Researcher: The target is a bacterial calcium-binding protein: MGISMRRALIAALLLGGALLGSTAPAAAQPFVGTAGADRVLGTAGDDVVHLRGGADRARTREGDDLVHGGDGADRLRGGRGDDRLHGGAGWDLLVGAAGADRIHAGPQADVVRPGTGADRVRLGRGDDEVLLEPDGAVDVIRCGSGRDVVVALPELEEHDVLIGCERVEFLSIEA

The starting minibinder is: DDRRRRRRLAIYGWALMDDRDIDDNDAAFDRADDAVDAVRRGDDDGSPRAARYGRAMLRRYRRR

Co-folded model of the target and the binder:
């Protein structure tokens, strides 16, 4: 008796997981950009965005979003939720915002603001900058190669993990 | 270098906007985008607009 109930529960959870809890074939469709500059405003649900080439801008709002910037100087904002942002090649600006985000900046000089939540950042190659604010959560920053700067706004939390980071700067805010 | 500092203020001003600021003030977000565009094109010849915007955004993160 109890074994069949547990098996049914497990099957229901597996069927509802990555497809927004629906058994219908209407899985979320990725947005695919062009080789030119695109602007994308996501939904409150989990979005998948592939911007390709060009200097693109994406703001994906709520949901656990996946964004690939591709080539070009992109501006990506994850919003609320646990997001995955990939800058790709080019001089990217990446903001995770709220949630436990995973950010891969890619080659060239990028600027990353993980935001609040326990974030994981890989800056990649190039002379990158990461903006860290005190938020009580543990951030893990892997700076990679190049001359990278961790910018503390205004201070660096001791529990944050910095791997391979050459400089820490402290930016004071004035009235 | 003042040019490097002004570029930094434009970029950080854009990055430090959060969703509440964007939702409440579309014009400010458009100005942040424009400031980033300007410094990336090399059109920012020391314009006070980019510096003022960056400083205004950074004031929300006041020293404690």
């Amino acid at each position: 008796m109890g074994i069949s109930m547990r098996r049914a529960l497990i099957a229901a959870l597996l069927l509802g997981g990555a497809l927004l809890g629906s058994t219908a074939p209407a899985a979320a469709q990725p947005f695919v950009g062009t080789a030119g500059a695109d602007r994308v405003l996501g939904t409150a649900g989990d979005d998948v965005v592939h911007l390709r080439g060009g200097a693109d801008r994406a703001r994906t709002r709520e949901g656990d979003d996946l964004v690939h910037g591709g080539d070009g100087a992109d501006r990506l904002r994850g919003g609320r939720g646990d997001d995955r942002l990939h800058g790709g090649a080019g001089w990217d600006l990446l903001v995770g915002a709220a949630g436990a985000d995973r950010i891969h900046a890619g080659p060239q000089a990028d600027v990353v603001r993980p935001g609040t939540g326990a974030d994981r950042v890989r800056l990649g190659r190039g002379d990158d900058e990461v903006l860290l604010e005190p938020d009580g959560a543990v951030d893990v920053i892997r700076c990679g190669s190049g001359r990278d700067v961790v910018v503390a706004l205004p201070e660096l939390e001791e529990h944050d993990v910095l791997i391979g980071c050459e400089r820490v700067e402290f930016l004071s805010i004035e009235a | 270098d003042d040019r490097r500092r002004r570029r930094r203020l434009a970029i950080y001003g854009w990055a430090l906007m959060d969703d509440r600021d964007i939702d409440d003030n579309d014009a400010a977000f458009d100005r942040a985008d424009d400031a980033v565009d300007a410094v990336r094109r090399g059109d920012d010849d020391g314009s006070p607009r980019a510096a003022r915007y960056g400083r205004a955004m950074l004031r929300r993160y006041r020293r404690r």

Modeller: All structures and outcomes here are computed predictions, with no experimental confirmation.

Researcher: Take A15I+M17N+V36M+R40F. The backbones of Ala15 and Met17 bond to target Arg113, Val36 touches target Arg75 and Leu93, and Arg40 bonds to target Trp91's backbone. Would this mutant hurt the binder's grip?

Modeller: Yes, it is predicted to weaken binding, so the starting design remains the parent. Ile15 reaches target Val95 and Val111, but the pose shifts, Asn17 loses its hydrogen bonds and Phe40 has no lasting contact. Those losses may outweigh the gain.

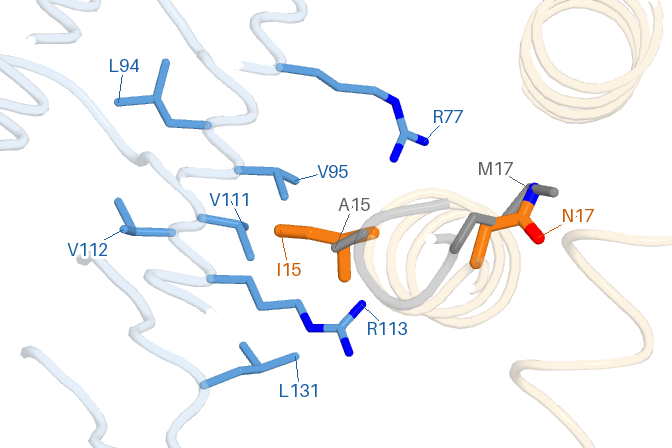
A15I and M17N near target Arg77, Val95 and Arg113, with old side chains gray, new ones orange and target residues blue. In every panel, a dashed line is a polar contact in that particular model; a bond that most other predictions lack is treated as absent in the text.

Researcher: In helix 4, Arg62 rests against target Ile173 and Ala175. Characterise the outcome of R62L.

Modeller: Predicted binding is essentially unchanged, and the parent stays. Leu62 meets target Leu153, Pro154 and Ile173, apparently an even trade.

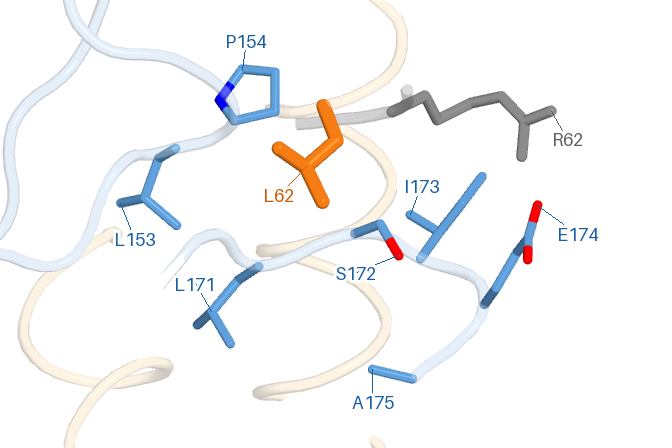
R62L near target Leu153, Pro154 and Ile173.

Researcher: Leu16 touches target Arg113 and Leu153, Met17 bonds to target Arg77 and Arg113, and Leu58 and Arg62 lie by target Ile173. Is binding gained or reduced with L16H+M17I+L58H+R62K?

Modeller: Reduced, in the prediction. His16 bonds to target Arg113 and Glu133, and Lys62 pairs with target Glu174. However, Ile17 loses the backbone bonds and His58 makes no steady contact, so the new polar links may not compensate.

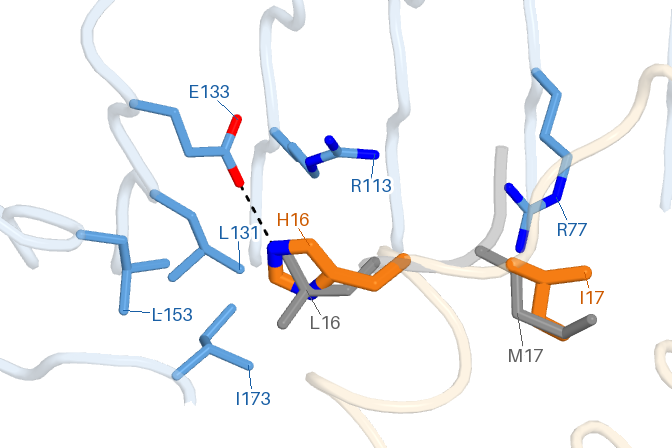
L16H and M17I near target Arg77, Arg113 and Glu133.

Researcher: In helix 3, Phe29 leans on target Arg77 and Val36 on target Arg75 and Leu93, while helix 4's Arg63 is free. How should F29Y+V36A+R63Q rank against the parent?

Modeller: Below it in predicted binding. Tyr29 adds a hydrogen bond to target Arg77, but little Ala36 only grazes target Leu93. Lost packing is a plausible cause.

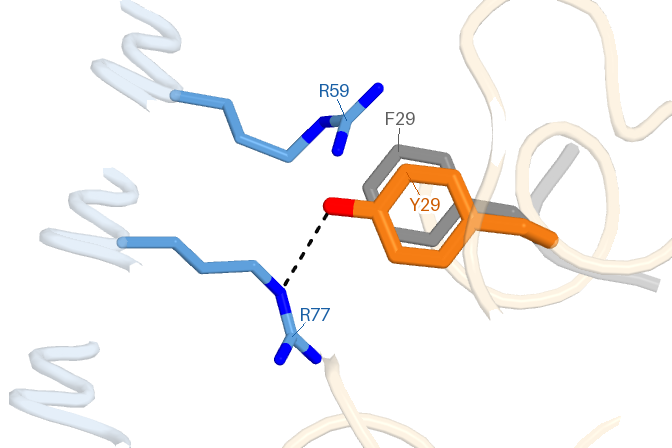
F29Y near target Arg59 and Arg77.

Researcher: Helix 1's Trp14 covers target Arg75, Arg77, Leu93 and Val95. Asp23 pairs with target Arg59, and Arg40 bonds to target Trp91. Would W14Y+D23E+R40I weaken the grip?

Modeller: Yes, severely, according to the prediction, which cannot place the binder reliably. Tyrosine may cover too little of tryptophan's patch, but the other changes could also be responsible.

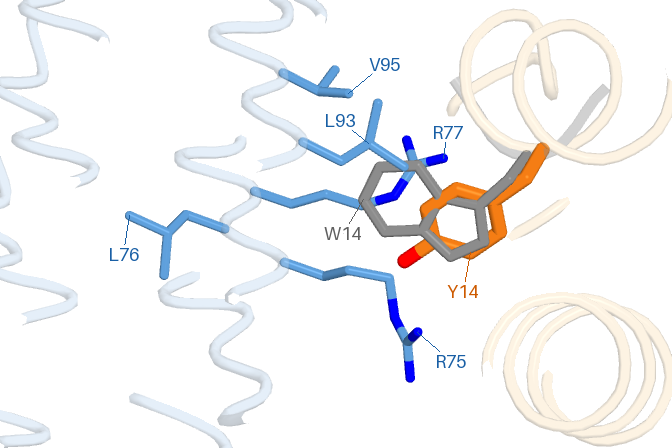
W14Y near target Arg75, Arg77, Leu93 and Val95.

Researcher: Ala15 offers only a backbone bond to target Arg113, Asp24 is free, and Phe29 touches target Arg77. What is the outcome of A15M+D24R+F29Y?

Modeller: Improved predicted binding, making this the new parent. Met15 keeps the bond and spreads across target Leu93, Val95, Val111, Val112, Arg113 and Leu131. Tyr29 bonds to target Arg77, and Arg24 stays free. Flexible methionine plausibly suits this hydrophobic strand surface, though its contribution isn't isolated.

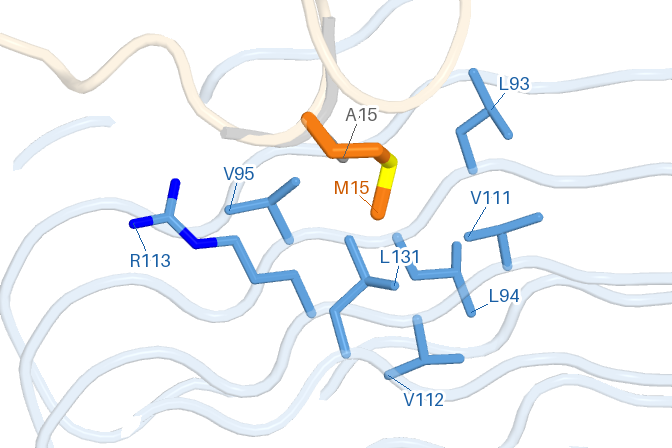
A15M near target Leu93, Val95, Val111 and Leu131.

Researcher: Arg8 pairs with target Glu169, Tyr12 bonds to target Glu129, and Asp19 pairs with target Arg59. The binder's own Arg59 touches target Ile173. Does R8H+Y12W+D19E+R59E gain or lose binding?

Modeller: It is predicted to lose binding. Trp12 keeps the hydrogen bond and Glu19 pairs with target Arg59 and Arg77, but Glu59 scarcely reaches target Ile173 and His8 forms no salt bridge. Short, mostly neutral histidine probably replaces arginine poorly here.

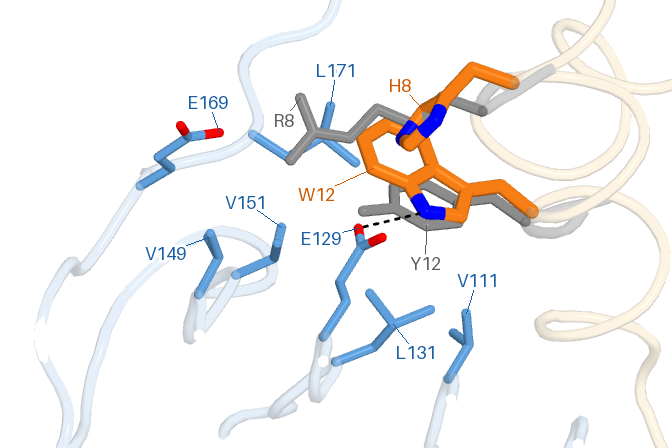
Y12W and R8H near target Glu129, Leu131 and Glu169.

Researcher: Arg8 pairs with target Glu169, Met15 covers the hydrophobic patch, and Tyr61 and Arg62 bond to target Glu133 and Ser172, respectively. Where does R8I+M15D+Y61Q+R62I rank?

Modeller: Far below the parent in predicted binding, with no dependable placement. Removing the charge at position 8 and putting one on the hydrophobic patch could each be costly.

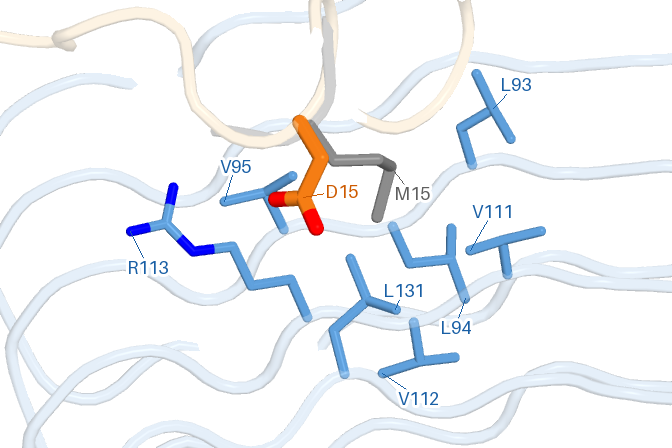
M15D laid onto the parent's pose, near target Leu93, Val95 and Val111.

Researcher: Asp33 pairs with target Arg39, Arg57 and Arg75, and Arg62 bonds to target Ser172. Pro48 and Arg55 have no steady partners. Would D33E+P48R+R55L+R62L hurt binding?

Modeller: No, it is expected to improve it, and this becomes the parent. Glu33 pairs with target Arg57 and Arg75, and Leu62 meets target Leu153, Pro154 and Ile173. Arg48 and Leu55 stay off the interface. R62L alone was neutral earlier, and the contacts don't reveal what helps.

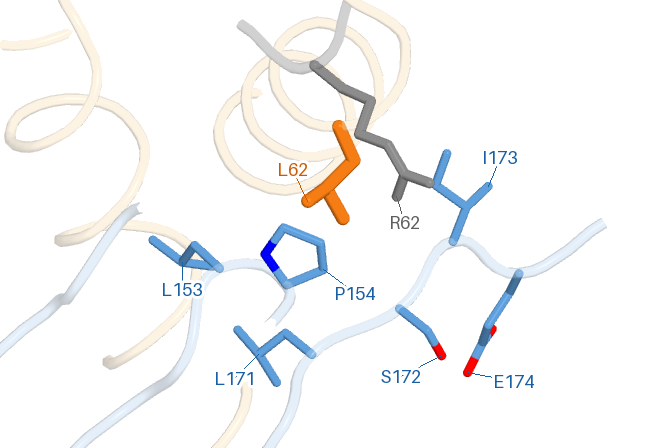
R62L near target Leu153, Pro154, Ser172 and Ile173.

Researcher: Helix 4's Leu58 only brushes target Leu153 and Leu171. Characterise the effect of L58I.

Modeller: Predicted binding improves, so Ile58 is carried forward. It settles against target Leu171, and the binder's Tyr12 gains contact with target Val151. Branching nearer the backbone probably fits this hydrophobic spot better.

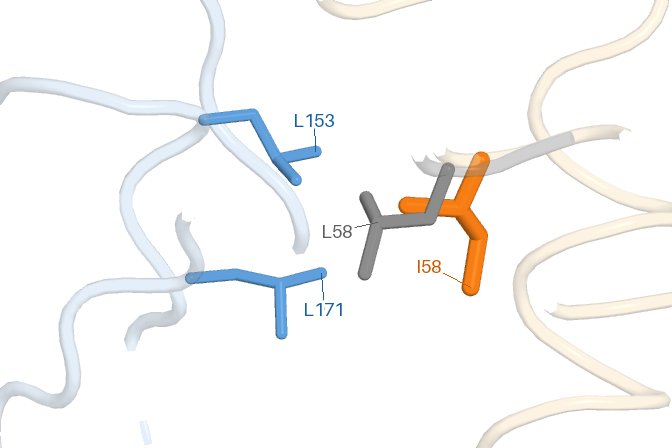
L58I near target Leu153 and Leu171.

Researcher: Helix 2's Ile22 lies against target Arg59 and Arg77. Is binding gained or reduced with I22M?

Modeller: The prediction has it reduced. Met22 touches the same arginines, but the binder's Tyr29 loses its bond to target Arg77. The more rigid isoleucine may hold that arginine in place better.

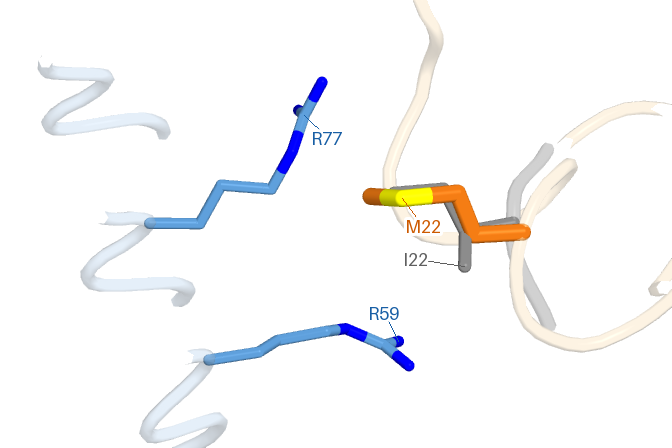
I22M near target Arg59 and Arg77.

Researcher: Arg63, near the binder's end, has no lasting target contact. How does R63E rank?

Modeller: About level with the parent in predicted binding, and it isn't kept. Glu63 also finds no partner, which probably explains why reversing the charge matters little.

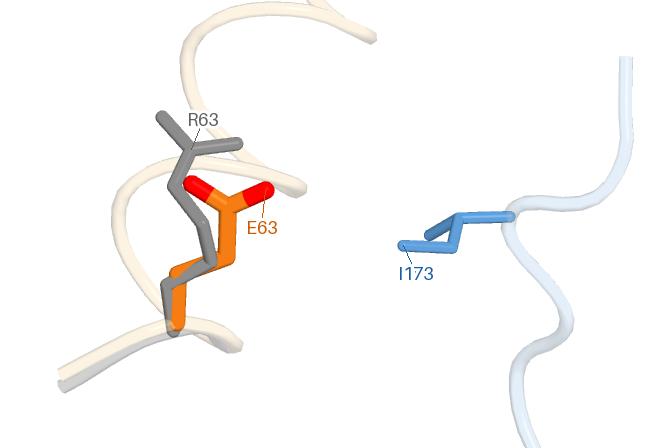
R63E near target Ile173.

Researcher: Helix 2's Asp23 forms a salt bridge with target Arg59. Would D23K loosen the grip?

Modeller: No, predicted binding holds roughly steady, and the parent stays. Lys23 loses the bridge, which seems dispensable, perhaps because the binder's Asp19 also pairs with that arginine.

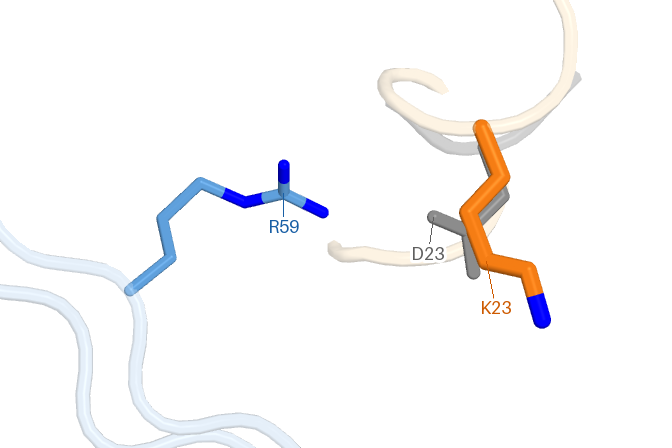
D23K near target Arg59.

Researcher: Met15 covers the hydrophobic patch, Glu33 pairs with target Arg39, Arg57 and Arg75, and Arg40 bonds to target Trp91. What comes of M15E+E33D+R40F?

Modeller: Sharply impaired binding in the prediction, and a shifted pose. Asp33 keeps the salt bridges, but Phe40 loses the hydrogen bond, and Glu15 abandons the patch to pair with target Arg77. Forfeiting that hydrophobic cover is probably part of the cost.

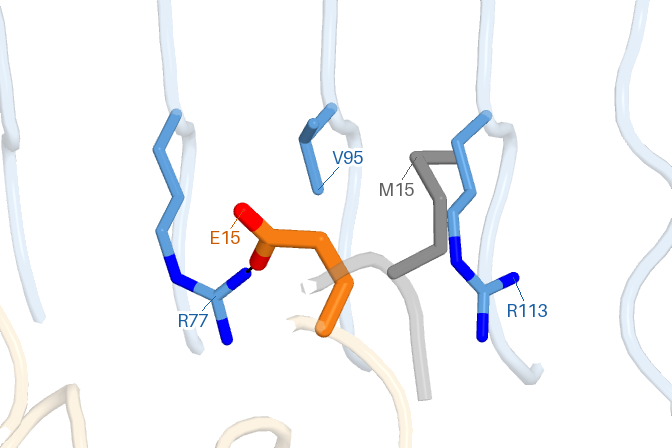
M15E near target Arg77, Val95 and Arg113, with the old binder laid onto the new pose.

Researcher: Val36 touches target Arg75, Ile58 target Leu171, and Leu62 target Ile173. Does V36I+I58L+L62R raise or lower binding?

Modeller: It lowers predicted binding greatly. All keep those contacts, and Ile36 and Leu58 add more, although the binder's Tyr61 loses its bond to target Glu133. Undoing the favorable L58I probably contributes, but the contacts don't explain so large a drop.

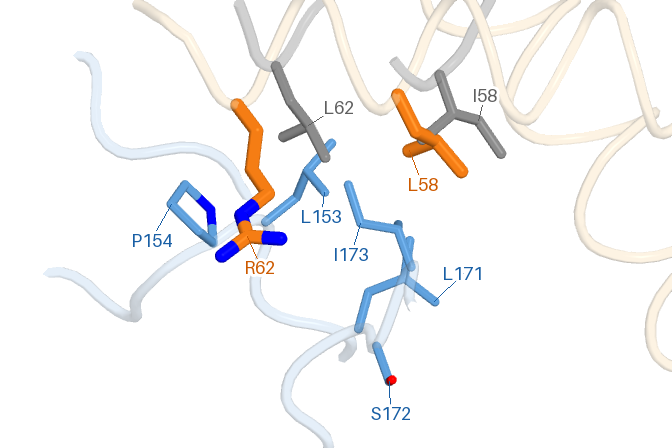
I58L and L62R near target Leu153, Leu171 and Ile173.

Researcher: Arg4 sits near the like-charged target Arg167, Met15 spans the patch, Val36 touches target Arg75, and Arg40 bonds to target Trp91. Where does R4K+M15L+V36N+R40I stand against the parent?

Modeller: Far below it in predicted binding. Lys4 is free and Asn36 still touches target Arg75. Leu15 misses target Leu93 and Val95, and Ile40 loses the hydrogen bond. Shorter reach at positions 15 and 40 may explain it.

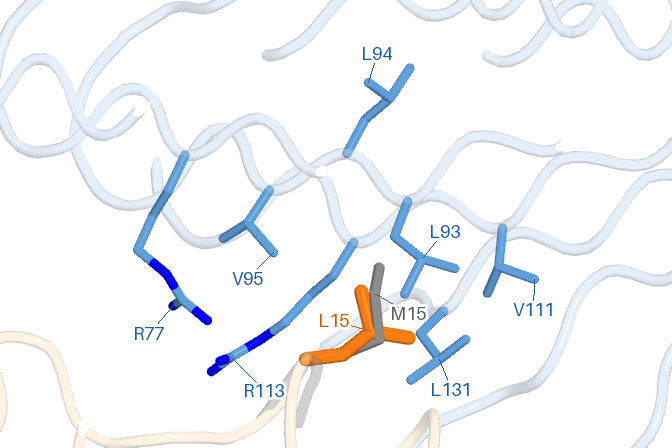
M15L near target Leu93, Val95, Val111 and Leu131.

Researcher: Helix 1's Arg8 now forms salt bridges with target Glu129 and Glu169. Would R8A hurt the grip?

Modeller: Yes, predicted binding falls steeply, and no reliable pose emerges. Alanine has neither the charge nor the length to engage those glutamates. As the only change, it suggests Arg8 is an anchor, consistent with the earlier mutants carrying histidine or isoleucine there.

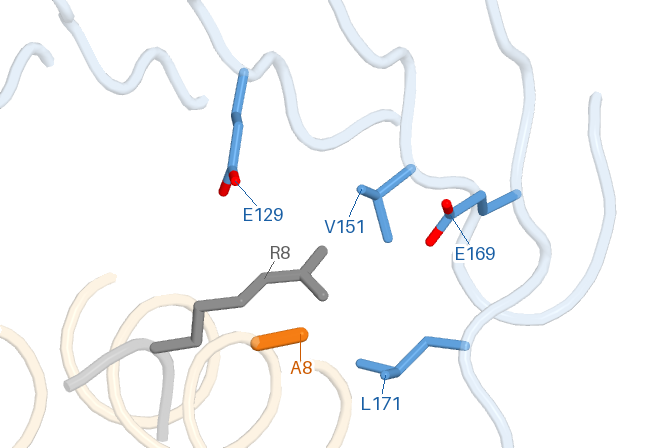
R8A near target Glu129 and Glu169.

Researcher: Helix 3's Asp34 has no steady target partner. Characterise the outcome of D34R.

Modeller: Predicted binding is about the same, so the parent stands. Arg34 is also unengaged, presumably too far from the target for its charge to matter.

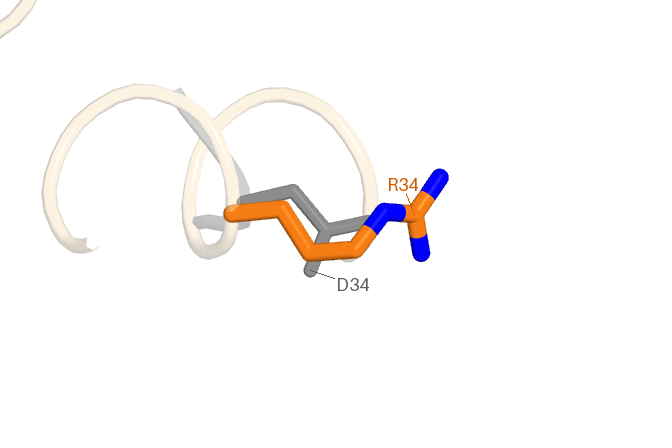
D34R, with no target residue close enough to be drawn.

Researcher: Helix 3's Arg40 bonds to target Trp91's backbone and touches target Leu93, but sits near the like-charged target Arg75. Is binding gained or reduced with R40F?

Modeller: Reduced, as modelled. Phe40 merely skims target Arg75, and the binder's Glu33 loses its backbone bond to that residue. Arginine's hydrogen bond and packing appear to be worth more than any repulsion costs.

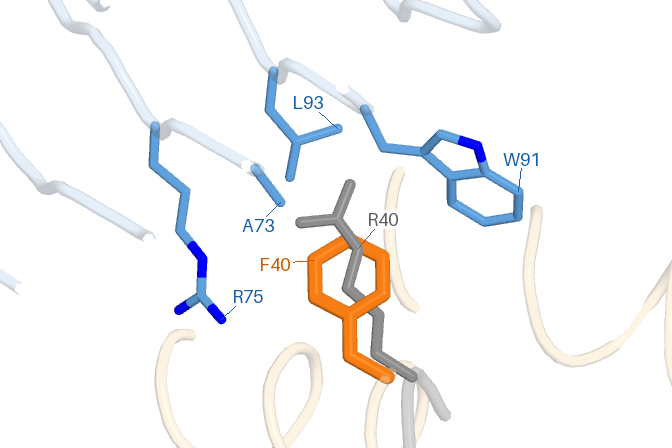
R40F near target Arg75, Trp91 and Leu93.

Researcher: Which design is best overall?

Modeller: The parent carrying A15M+D24R+F29Y+D33E+P48R+R55L+L58I+R62L, which is predicted to bind far better than the start, with a confidently modelled interface. Its sequence is: DDRRRRRRLAIYGWMLMDDRDIDRNDAAYDRAEDAVDAVRRGDDDGSRRAARYGLAMIRRYLRR

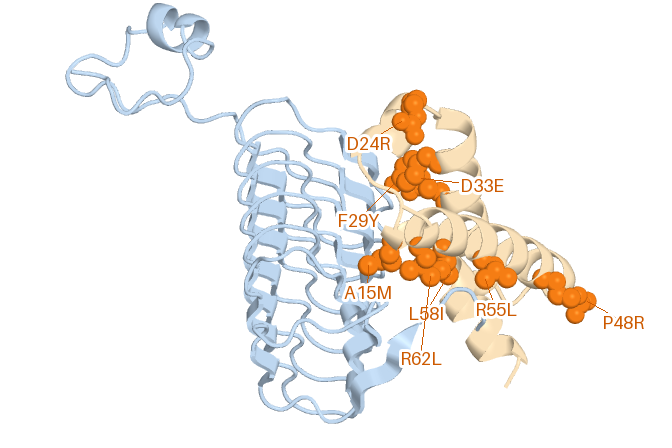
The final complex, with the target pale blue, the binder pale orange and side chains that differ from the start as orange spheres.

Researcher: What does this target want from a binder?

Modeller: The predictions favor a helix that lays large side chains across the target's hydrophobic strands. Binder residues Ile11, Tyr12, Trp14 and Met15 together cover target Leu93, Val95, Val111 and Leu131, with Ile58 against target Leu171 nearby.

Around that patch, they favor complementary polar groups. The binder's Arg8 engages target Glu129 and Glu169, while its acidic Glu33 and Asp37 face target Arg57 and Arg75. Its Ile22 and Tyr29 meet target Arg77, and Arg40 reaches target Trp91's backbone. Binder positions 23, 34 and 63 tolerate charge reversal.

Single changes argue against alanine at binder position 8, methionine at 22, phenylalanine at 40 and leucine at 58. Less certainly, because other changes came along, the predictions also disfavor shrinking Trp14 or Val36, replacing Met17, and putting an acid at position 15.